Designing a minibinder against a PqqD family protein

The target, a PqqD family protein from the Bacteroidota/Chlorobiota group: MEMFKKKNIYEGLNLLDLKPVRTFEFVIQDDYKVTLLIPKFRDKILGKYLQPIIKKKFFKVKLDTLGSFVWLNCDGQTTVRELAEKLKKQFGDAAEPADERVARFIQQLYRGDCITFNI

The starting design, a minibinder of 90 residues: QTSKELIKKALKLFKEFLKKNNLNPLEFSNFFFIPADDDNSIELKFSFGDDFKITIEVDVEDGKSGSALDLVLLMRIAMRFAEAPVKKEQ

Structure prediction before any mutation:
């Protein structure tokens, strides 16, 4: 059973031309790394009945330095190609191969519901 | 309750989750449950190859019915992030 698979409604489009937009709240830590706040319950009906019982509503998902930079630039106005260019400009050889790495990370964020795309 | 007990519980749930979903445990050898400095938390550390590292912190509260549920929900979220390096046809 493929219960954790997510439909890719952008299939057939070039990922590098899509503009990722953040869908979850986050905090910027003192070391400038991002921590995502991912709700434990995504169902509106189930979440409504369970929220009063659950003391902490979120999982904290910590991103490393490169992932934090990419996340912060997922503003719905920057293509994945531009994200890779920005990452390479900021971090040089440490980001290479930037296009591939950013594209894979964006796909991971999409699969985790952390982003969607502006068309 | 000790960090060792929390880690044992998390590992048991992780193994049960993999079995239930017919997932190969060898493809998840880079998943680690690590005690946090907080005595009510554990970290699930994992990576997708050598690219951007993701660490998920799970608060495991003693005496709360949500501890096992939190780990199951964490596993579901972590598996969605990891799907690109692991693909199984059922």
């Amino acid at each position: 059973m493929e219960m954790f698979k997510k439909k890719n409604i952008y299939e057939g489009l070039n990922l590098l031309d899509l503009k990722p937009v953040r869908t979850f709240e986050f905090v910027i830590q003192d070391d400038y790394k991002v921590t995502l706040l991912i709700p434990k319950f995504r169902d509106k009906i189930l979440g409504k009945y369970l929220q009063p019982i659950i003391k902490k509503k979120f999982f904290k998902v910590k991103l490393d330095t490169l992932g934090s930079f990419v996340w912060l630039n997922c503003d719905g106005q920057t293509t994945v190609r531009e994200l890779a260019e920005k990452l390479k400009k900021q971090f040089g050889d440490a980001a290479e191969p930037a296009d591939e790495r950013v594209a894979r990370f964006i796909q991971q964020l999409y699969r985790g519901d952390c982003i969607t795309f502006n068309i | 309750q000790t960090s060792k007990e929390l880690i044992k519980k998390a590992l048991k749930l992780f193994k049960e989750f993999l079995k239930k979903n017919n997932l190969n445990p060898l493809e998840f050898s880079n998943f680690f449950f690590i005690p946090a400095d907080d005595d009510n938390s554990i970290e699930l550390k994992f990576s997708f190859g050598d690219d951007f590292k993701i660490t998920i912190e799970v608060d495991v509260e003693d005496g709360k019915s949500g501890s096992a549920l939190d780990l199951v929900l964490l596993m579901r979220i972590a598996m969605r992030f990891a799907e690109a390096p692991v693909k199984k046809e059922q």

At the site, the binder's third strand pairs with the target's strand from Phe59 to Leu63. Just before that strand, a binder loop reaches a hydrophobic pocket between target helices. The binder's second helix lies across target Phe41 and Phe59 and extends toward Phe4, Arg111 and Asp113. Many lysines and arginines of the target border this surface.

All structures and outcomes here reflect how a computer model sees the interface, and none comes from an experiment. Each variant is compared with the parent, the best design up to that point. Replacements are always in the binder.

What does Phe17Ile/Phe52Pro/Arg80Lys/Glu83Ile do? Binder Phe17 grazes target Phe4, while Phe52 fills the pocket lined by Leu66, Gly67, Val70, Leu87, Arg101, Val102 and Phe105. Binder Arg80 forms a salt bridge with target Asp113 and a hydrogen bond to the Arg111 backbone, and Glu83 rests against target Lys5 and Arg111.

Result: The variant is predicted to destabilize the complex, and no reliable binding pose emerges. Losing the ring in the pocket is a plausible cause, but the replacements cannot be judged separately.

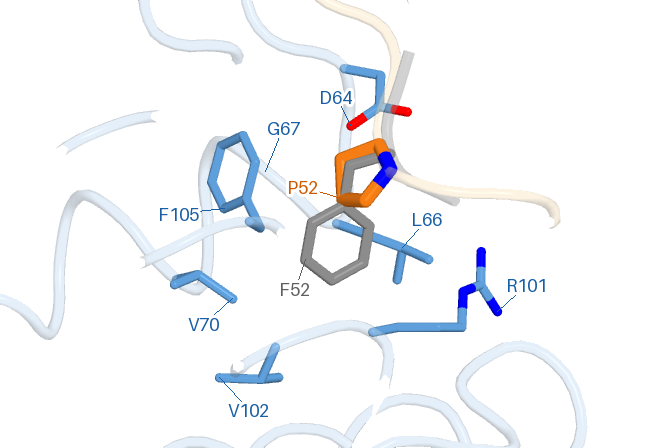
Phe52Pro near target Leu66, Val70 and Phe105, with the old side chain gray, the new one orange and target residues blue. Each close-up shows one of several predicted models, with close polar atoms joined by dashes; the discussion ignores those that don't recur across predictions.

How does Ile56Tyr fare? Binder Ile56 sits in the pairing strand and packs against target Val61.

Result: This single replacement is predicted to destabilize the complex, leaving the binder's position uncertain. Tyrosine's long ring and polar tip probably fit poorly in a space that suits a compact, branched side chain.

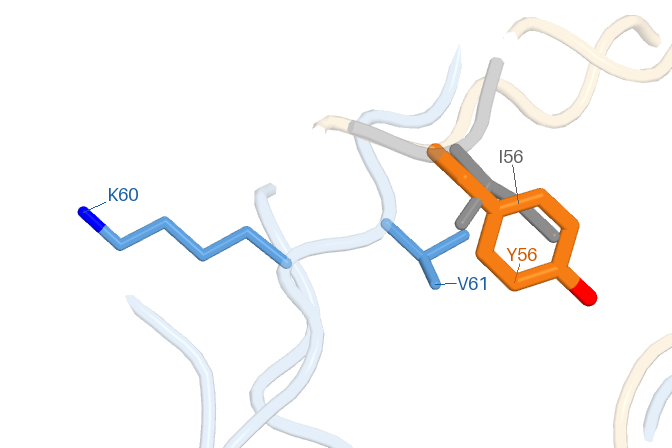
Ile56Tyr beside target Lys60 and Val61.

What happens with Phe52Pro alone? The binder's phenylalanine reaches from its loop to target Leu66, Leu87, Phe105 and their neighbors.

Result: Proline by itself is predicted to destabilize the complex, with no dependable pose. It has far less reach than phenylalanine and restricts the backbone, so it may both empty the pocket and distort the loop.

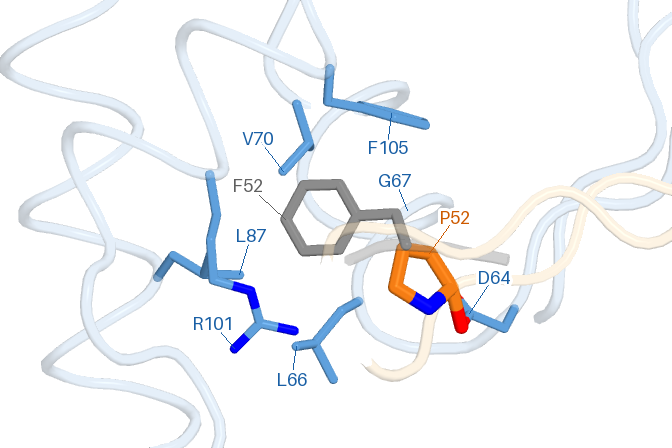
Phe52Pro among target Leu66, Val70, Leu87 and Phe105.

What about Glu57Asp/Asp59Val/Arg76Tyr/Ala84Met? In the binder's strand, Glu57 pairs with the backbone of target Lys60 and forms a salt bridge with Lys62, while Asp59 forms one with Lys56. Binder Arg76 lies against target Phe4, and Ala84 only brushes Arg111.

Result: Together they are predicted to destabilize the complex, and the model cannot place the binder with confidence. Shortening one acid and removing another could weaken the attraction to the target's lysines.

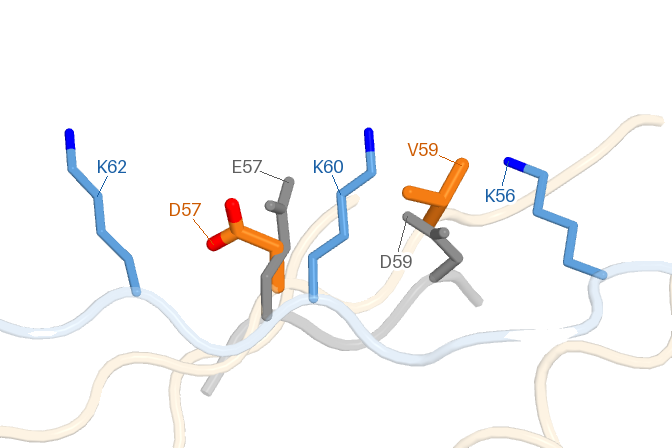
Glu57Asp and Asp59Val with target Lys56, Lys60 and Lys62.

How does the complex respond to Asp51Asn/Arg80His? Binder Asp51 forms salt bridges with target Arg101 and Arg104. Binder Arg80 pairs with target Asp113 and also lies close to the positive Lys6.

Result: The prediction is a destabilized complex with no settled arrangement. Asparagine is neutral and histidine mostly so, which suggests lost charge pairing at either or both positions.

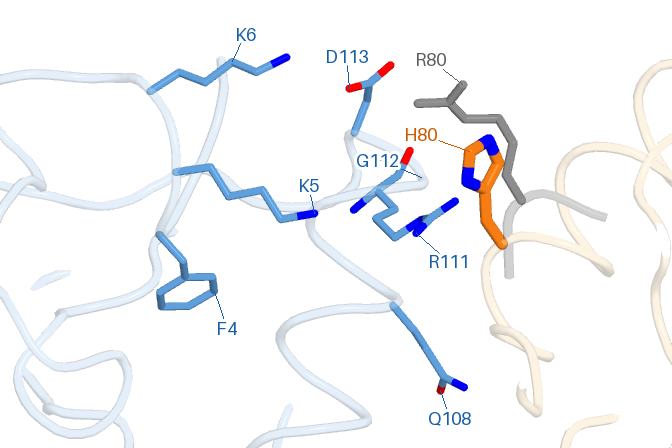
Arg80His near target Lys6, Arg111 and Asp113.

Where does Lys53Phe/Leu69Met/Leu73Phe/Glu83Ala lead? Binder Lys53 hydrogen-bonds through its backbone to target Asp64. On the binder's second helix, Leu69 touches target Phe41, and Leu73 touches Lys40, Phe41 and Phe59. Binder Glu83 meets target Lys5 and Arg111.

Result: This combination is predicted to destabilize the complex and yields no trustworthy pose. A rigid ring at binder position 73 might crowd the target's phenylalanines, though the other replacements could matter as much.

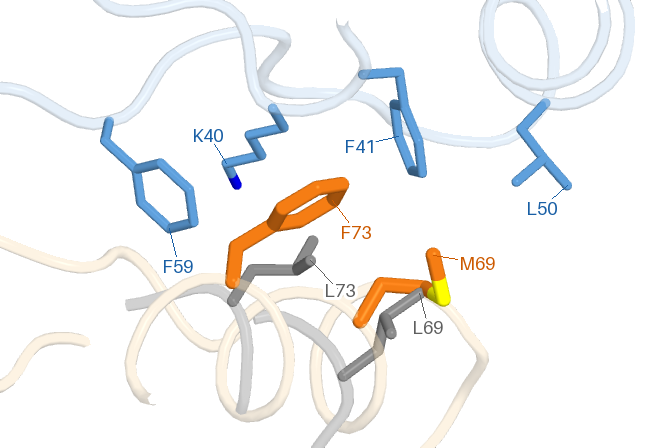
Leu73Phe and Leu69Met facing target Lys40, Phe41 and Phe59.

What is the effect of Leu69Val/Arg76Trp? Both residues lie in the binder's second helix, Leu69 against target Phe41 and Arg76 against target Phe4.

Result: Destabilization is predicted, and the binder's placement becomes unclear. Valine is shorter than leucine and less favorable in helices, while tryptophan is bulky. Either could disturb how the helix sits.

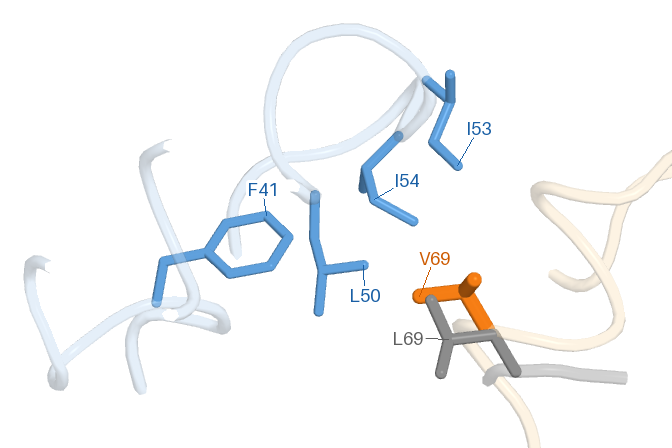
Leu69Val near target Phe41, Leu50, Ile53 and Ile54.

How does Glu61Val/Asp70Ala/Glu83Gln/Lys88Arg compare with the parent? Binder Glu61 skims target Lys55, Asp70 forms a salt bridge with target Lys40, and Glu83 lies against target Lys5 and Arg111. Binder Lys88 has no lasting partner.

Result: The set is predicted to destabilize the complex, and no convincing pose is found. It removes several negative charges facing a positive surface, which may be the cost.

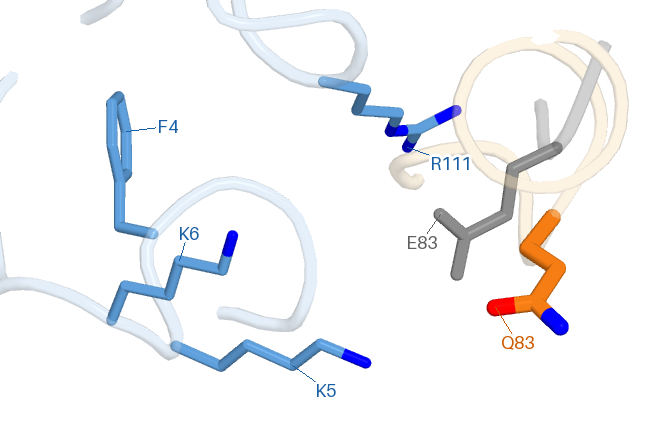
Glu83Gln near target Lys5, Lys6 and Arg111.

What follows from Phe52Leu/Arg76Glu? Binder Phe52 occupies the pocket beside target Phe105, and binder Arg76 leans on target Phe4.

Result: The pair is predicted to destabilize the complex, with the binding mode unresolved. Leucine is hydrophobic but may fill the pocket less well than a flat ring. The charge reversal at binder position 76 could also contribute.

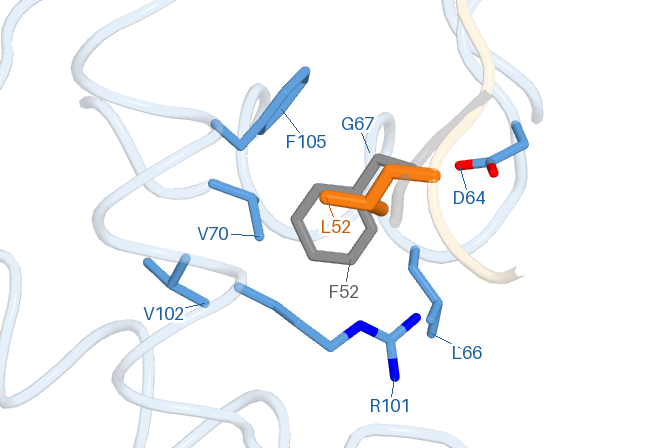
Phe52Leu with target Leu66, Val70, Val102 and Phe105.

And Phe52Met/Thr55Tyr/Arg76Leu/Arg80Gln? Besides the pocket residue Phe52, this changes binder Thr55, whose backbone pairs with target Lys62. It also changes binder Arg76 and Arg80, both touching target Phe4, the latter bridging to Asp113.

Result: The model predicts a destabilized complex and offers no firm pose. Flexible methionine may be a poor substitute for the ring, and glutamine cannot form a salt bridge, but neither effect is isolated.

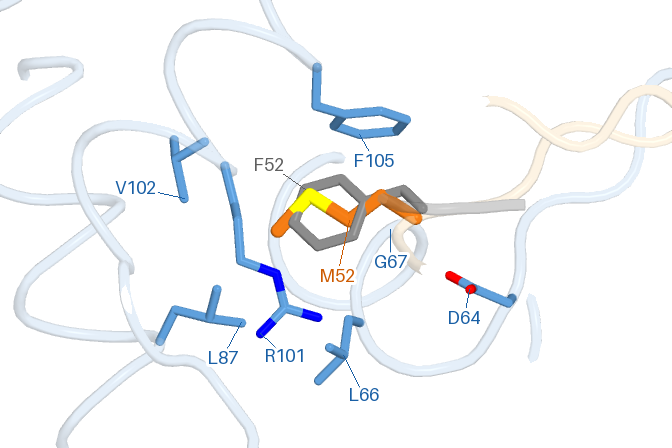
Phe52Met with target Leu66, Leu87, Val102 and Phe105.

What comes of Phe52Met/Leu73Phe/Ile77Met/Phe81Leu, which keeps each position hydrophobic? Binder Phe52 sits in its pocket, and Leu73 and Ile77 both touch target Phe59. Binder Phe81 nestles among target Ile38, Gln108, Gly112 and Cys114.

Result: These replacements are predicted to destabilize the complex, and no clear docking arrangement remains. The likely lesson is that shape matters here as well as hydrophobicity.

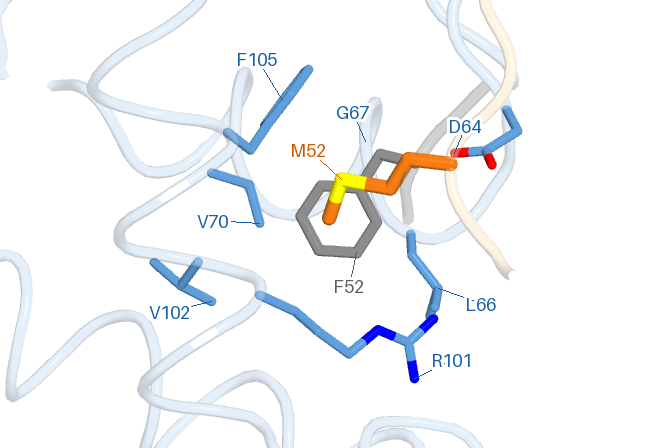
Phe52Met near target Leu66, Gly67, Val70 and Phe105.

What does Leu74Phe/Phe81Asp do to the complex? Binder Leu74 lies against target Phe59, and binder Phe81 fills the hollow by target Ile38 and Cys114.

Result: It is predicted to destabilize the complex, leaving the pose in doubt. Aspartate would put a charge in a largely nonpolar hollow, and a larger residue at binder position 74 may crowd target Phe59.

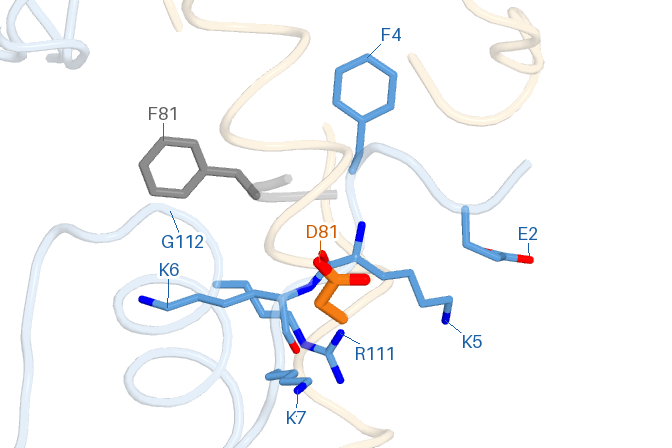
Phe81Asp, with the variant superimposed on the parent's pose, and target Phe4, Lys6, Arg111 and Gly112.

How is Ile54Glu received? Binder Ile54 begins the pairing strand and rests on target Phe105.

Result: The replacement is predicted to destabilize the complex, and the binder has no well-defined position. Glutamate probably pays a penalty for leaving water to sit against an aromatic ring, even on a target rich in positive charge.

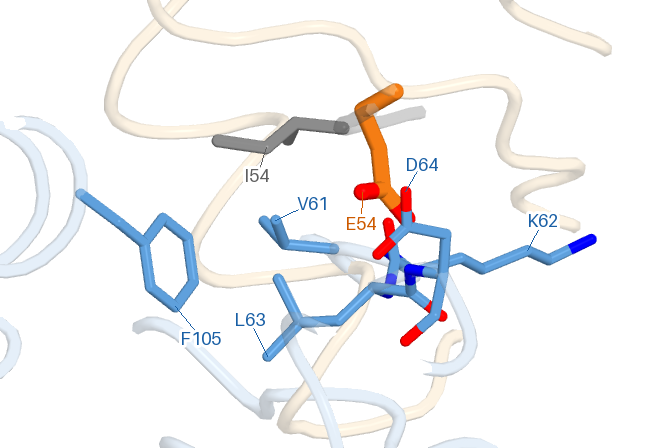
Ile54Glu, with the variant superimposed on the parent's pose, beside target Val61, Leu63 and Phe105.

What about Asp50Tyr/Leu74Ala? Binder Asp50, in the loop leading to Phe52, makes only glancing contact with target Arg101. Binder Leu74 packs against target Phe59.

Result: The pair is predicted to stabilize the complex by a large margin and becomes the parent. Binder Tyr50 lies against target Arg101 and hydrogen-bonds to it through the backbone. Binder Ala74 still touches target Phe59, now joined by binder Ile56. The binder gives up the Glu57 salt bridge to target Lys62, the Leu69 contact with Phe41 and the Leu73 contact with Lys40. The tyrosine may add useful surface while alanine lets the binder settle around Phe59, but their shares are unknown.

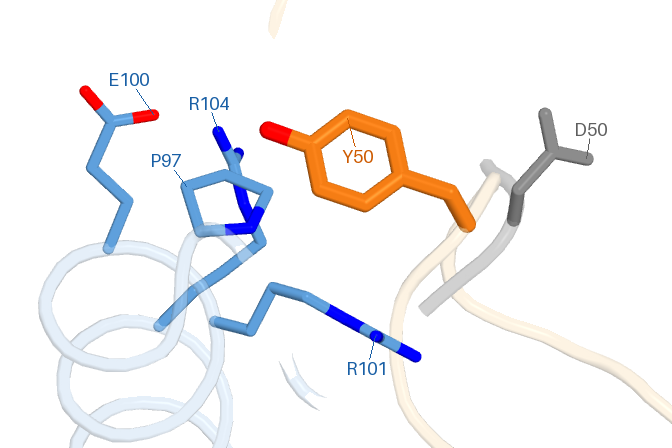
Asp50Tyr with target Pro97, Glu100, Arg101 and Arg104.

On this new parent, what does Ser65Glu/Arg76Ile/Ala84Gly/Lys88Ala do? Binder Ser65, Arg76 and Lys88 have no persistent target contact here, and Ala84 just brushes target Arg111.

Result: The variant is predicted to stabilize the complex, so all its replacements carry forward. Only Ile76 among them touches the target steadily, at Phe4, which binder Phe17 and Leu23 now also meet. Binder Phe52 loses contact with target Val70, and binder Lys64 comes near the like-charged target Lys55. A hydrophobic cluster around Phe4 may explain the gain, as may the binder's more negative overall charge.

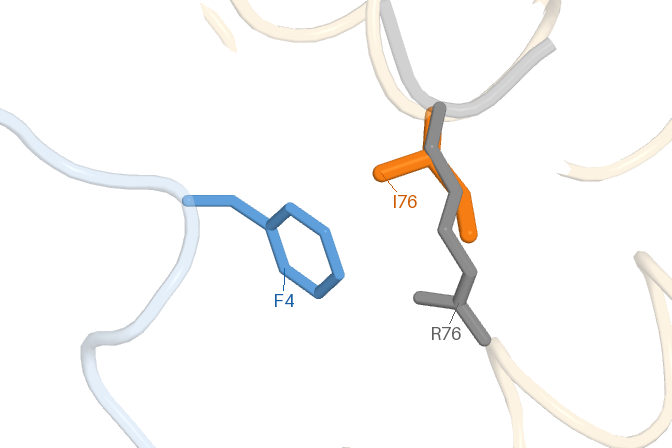
Arg76Ile beside target Phe4.

How does Leu23Tyr/Ile54Leu/Lys64Pro/Glu65Asp turn out? Binder Leu23 touches target Phe4, and binder Ile54 touches target Leu63 and Phe105. Binder Lys64 sits near target Lys55, while Glu65 has no regular partner.

Result: It is predicted to destabilize the complex, and the parent stays. Binder Tyr23 lacks the Phe4 contact, and Leu54 meets target Val61 and Leu63 but not Phe105. Binder Phe81 loses target Gln108. These losses seem to outweigh removing the lysine repulsion and restoring the contact of binder Phe52 with target Val70.

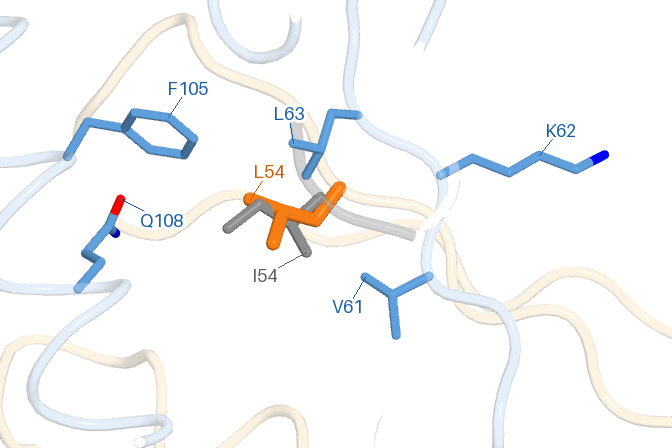
Ile54Leu among target Val61, Leu63 and Phe105.

What happens with Glu83Ile alone? In this parent, binder Glu83 follows the second helix and only lightly touches target Arg104 and Arg111.

Result: The replacement is predicted to stabilize the complex and is kept. Binder Ile83 packs against target Arg104 and Gln108, probably using the nonpolar stems of their side chains. Binder Arg80 gains a backbone hydrogen bond to target Arg111 as Phe81 loses one, and binder Asp70 loses contact with target Ile54. Glu83Ile also appeared in the first variant, where its companions or the different parent may have hidden its value.

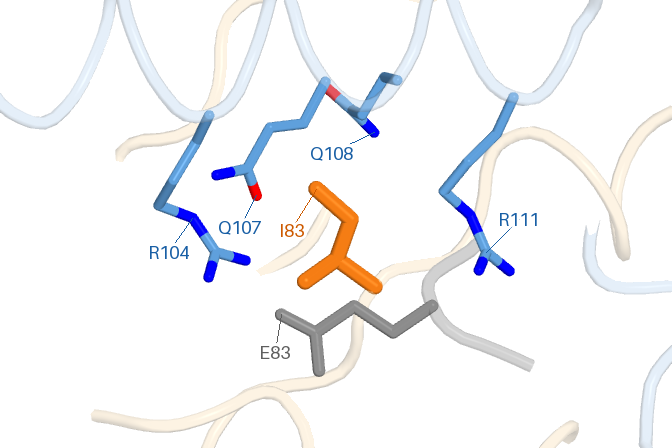
Glu83Ile with target Arg104, Gln107, Gln108 and Arg111.

The best design overall carries Asp50Tyr/Ser65Glu/Leu74Ala/Arg76Ile/Glu83Ile/Ala84Gly/Lys88Ala. It is predicted to form a far more stable complex than the starting design, with a confidently modelled interface.

Its sequence: QTSKELIKKALKLFKEFLKKNNLNPLEFSNFFFIPADDDNSIELKFSFGYDFKITIEVDVEDGKEGSALDLVLAMIIAMRFAIGPVKAEQ

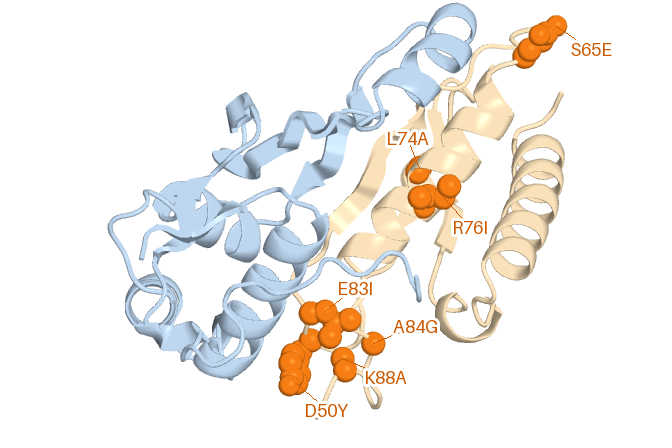
The whole final complex, with the target pale blue, the binder pale orange and side chains that differ from the start as orange spheres.

The predictions favor a binder that pairs its backbone with the target from Lys60 to Asp64 and surrounds that pairing with well-fitted hydrophobic groups. Binder Phe52 fills the pocket by target Leu66 and Phe105, and Ile54 and Ile56 cover target Leu63, Phe105, Val61 and Phe59. Proline at binder position 52, glutamate at 54 and tyrosine at 56 are each disfavored on their own.

Further out, the predictions favor isoleucine at binder position 83, against target Arg104 and Gln108. They also favor Tyr50 together with a small Ala74, the tyrosine ending up against target Pro97, Glu100 and Arg101. Binder Phe81 near target Ile38, Leu73 and Ile77 on target Phe59, and Phe17 and Leu23 on target Phe4 look worth keeping, although they were changed only in combinations.

The same caution applies to the salt bridges from binder Asp51, Asp59, Asp70 and Arg80 to target Arg104, Lys56, Lys40 and Asp113, respectively. Overall, the predictions favor charged residues where they have a definite partner, and disfavor burying a charge, emptying the pocket or crowding the paired strands.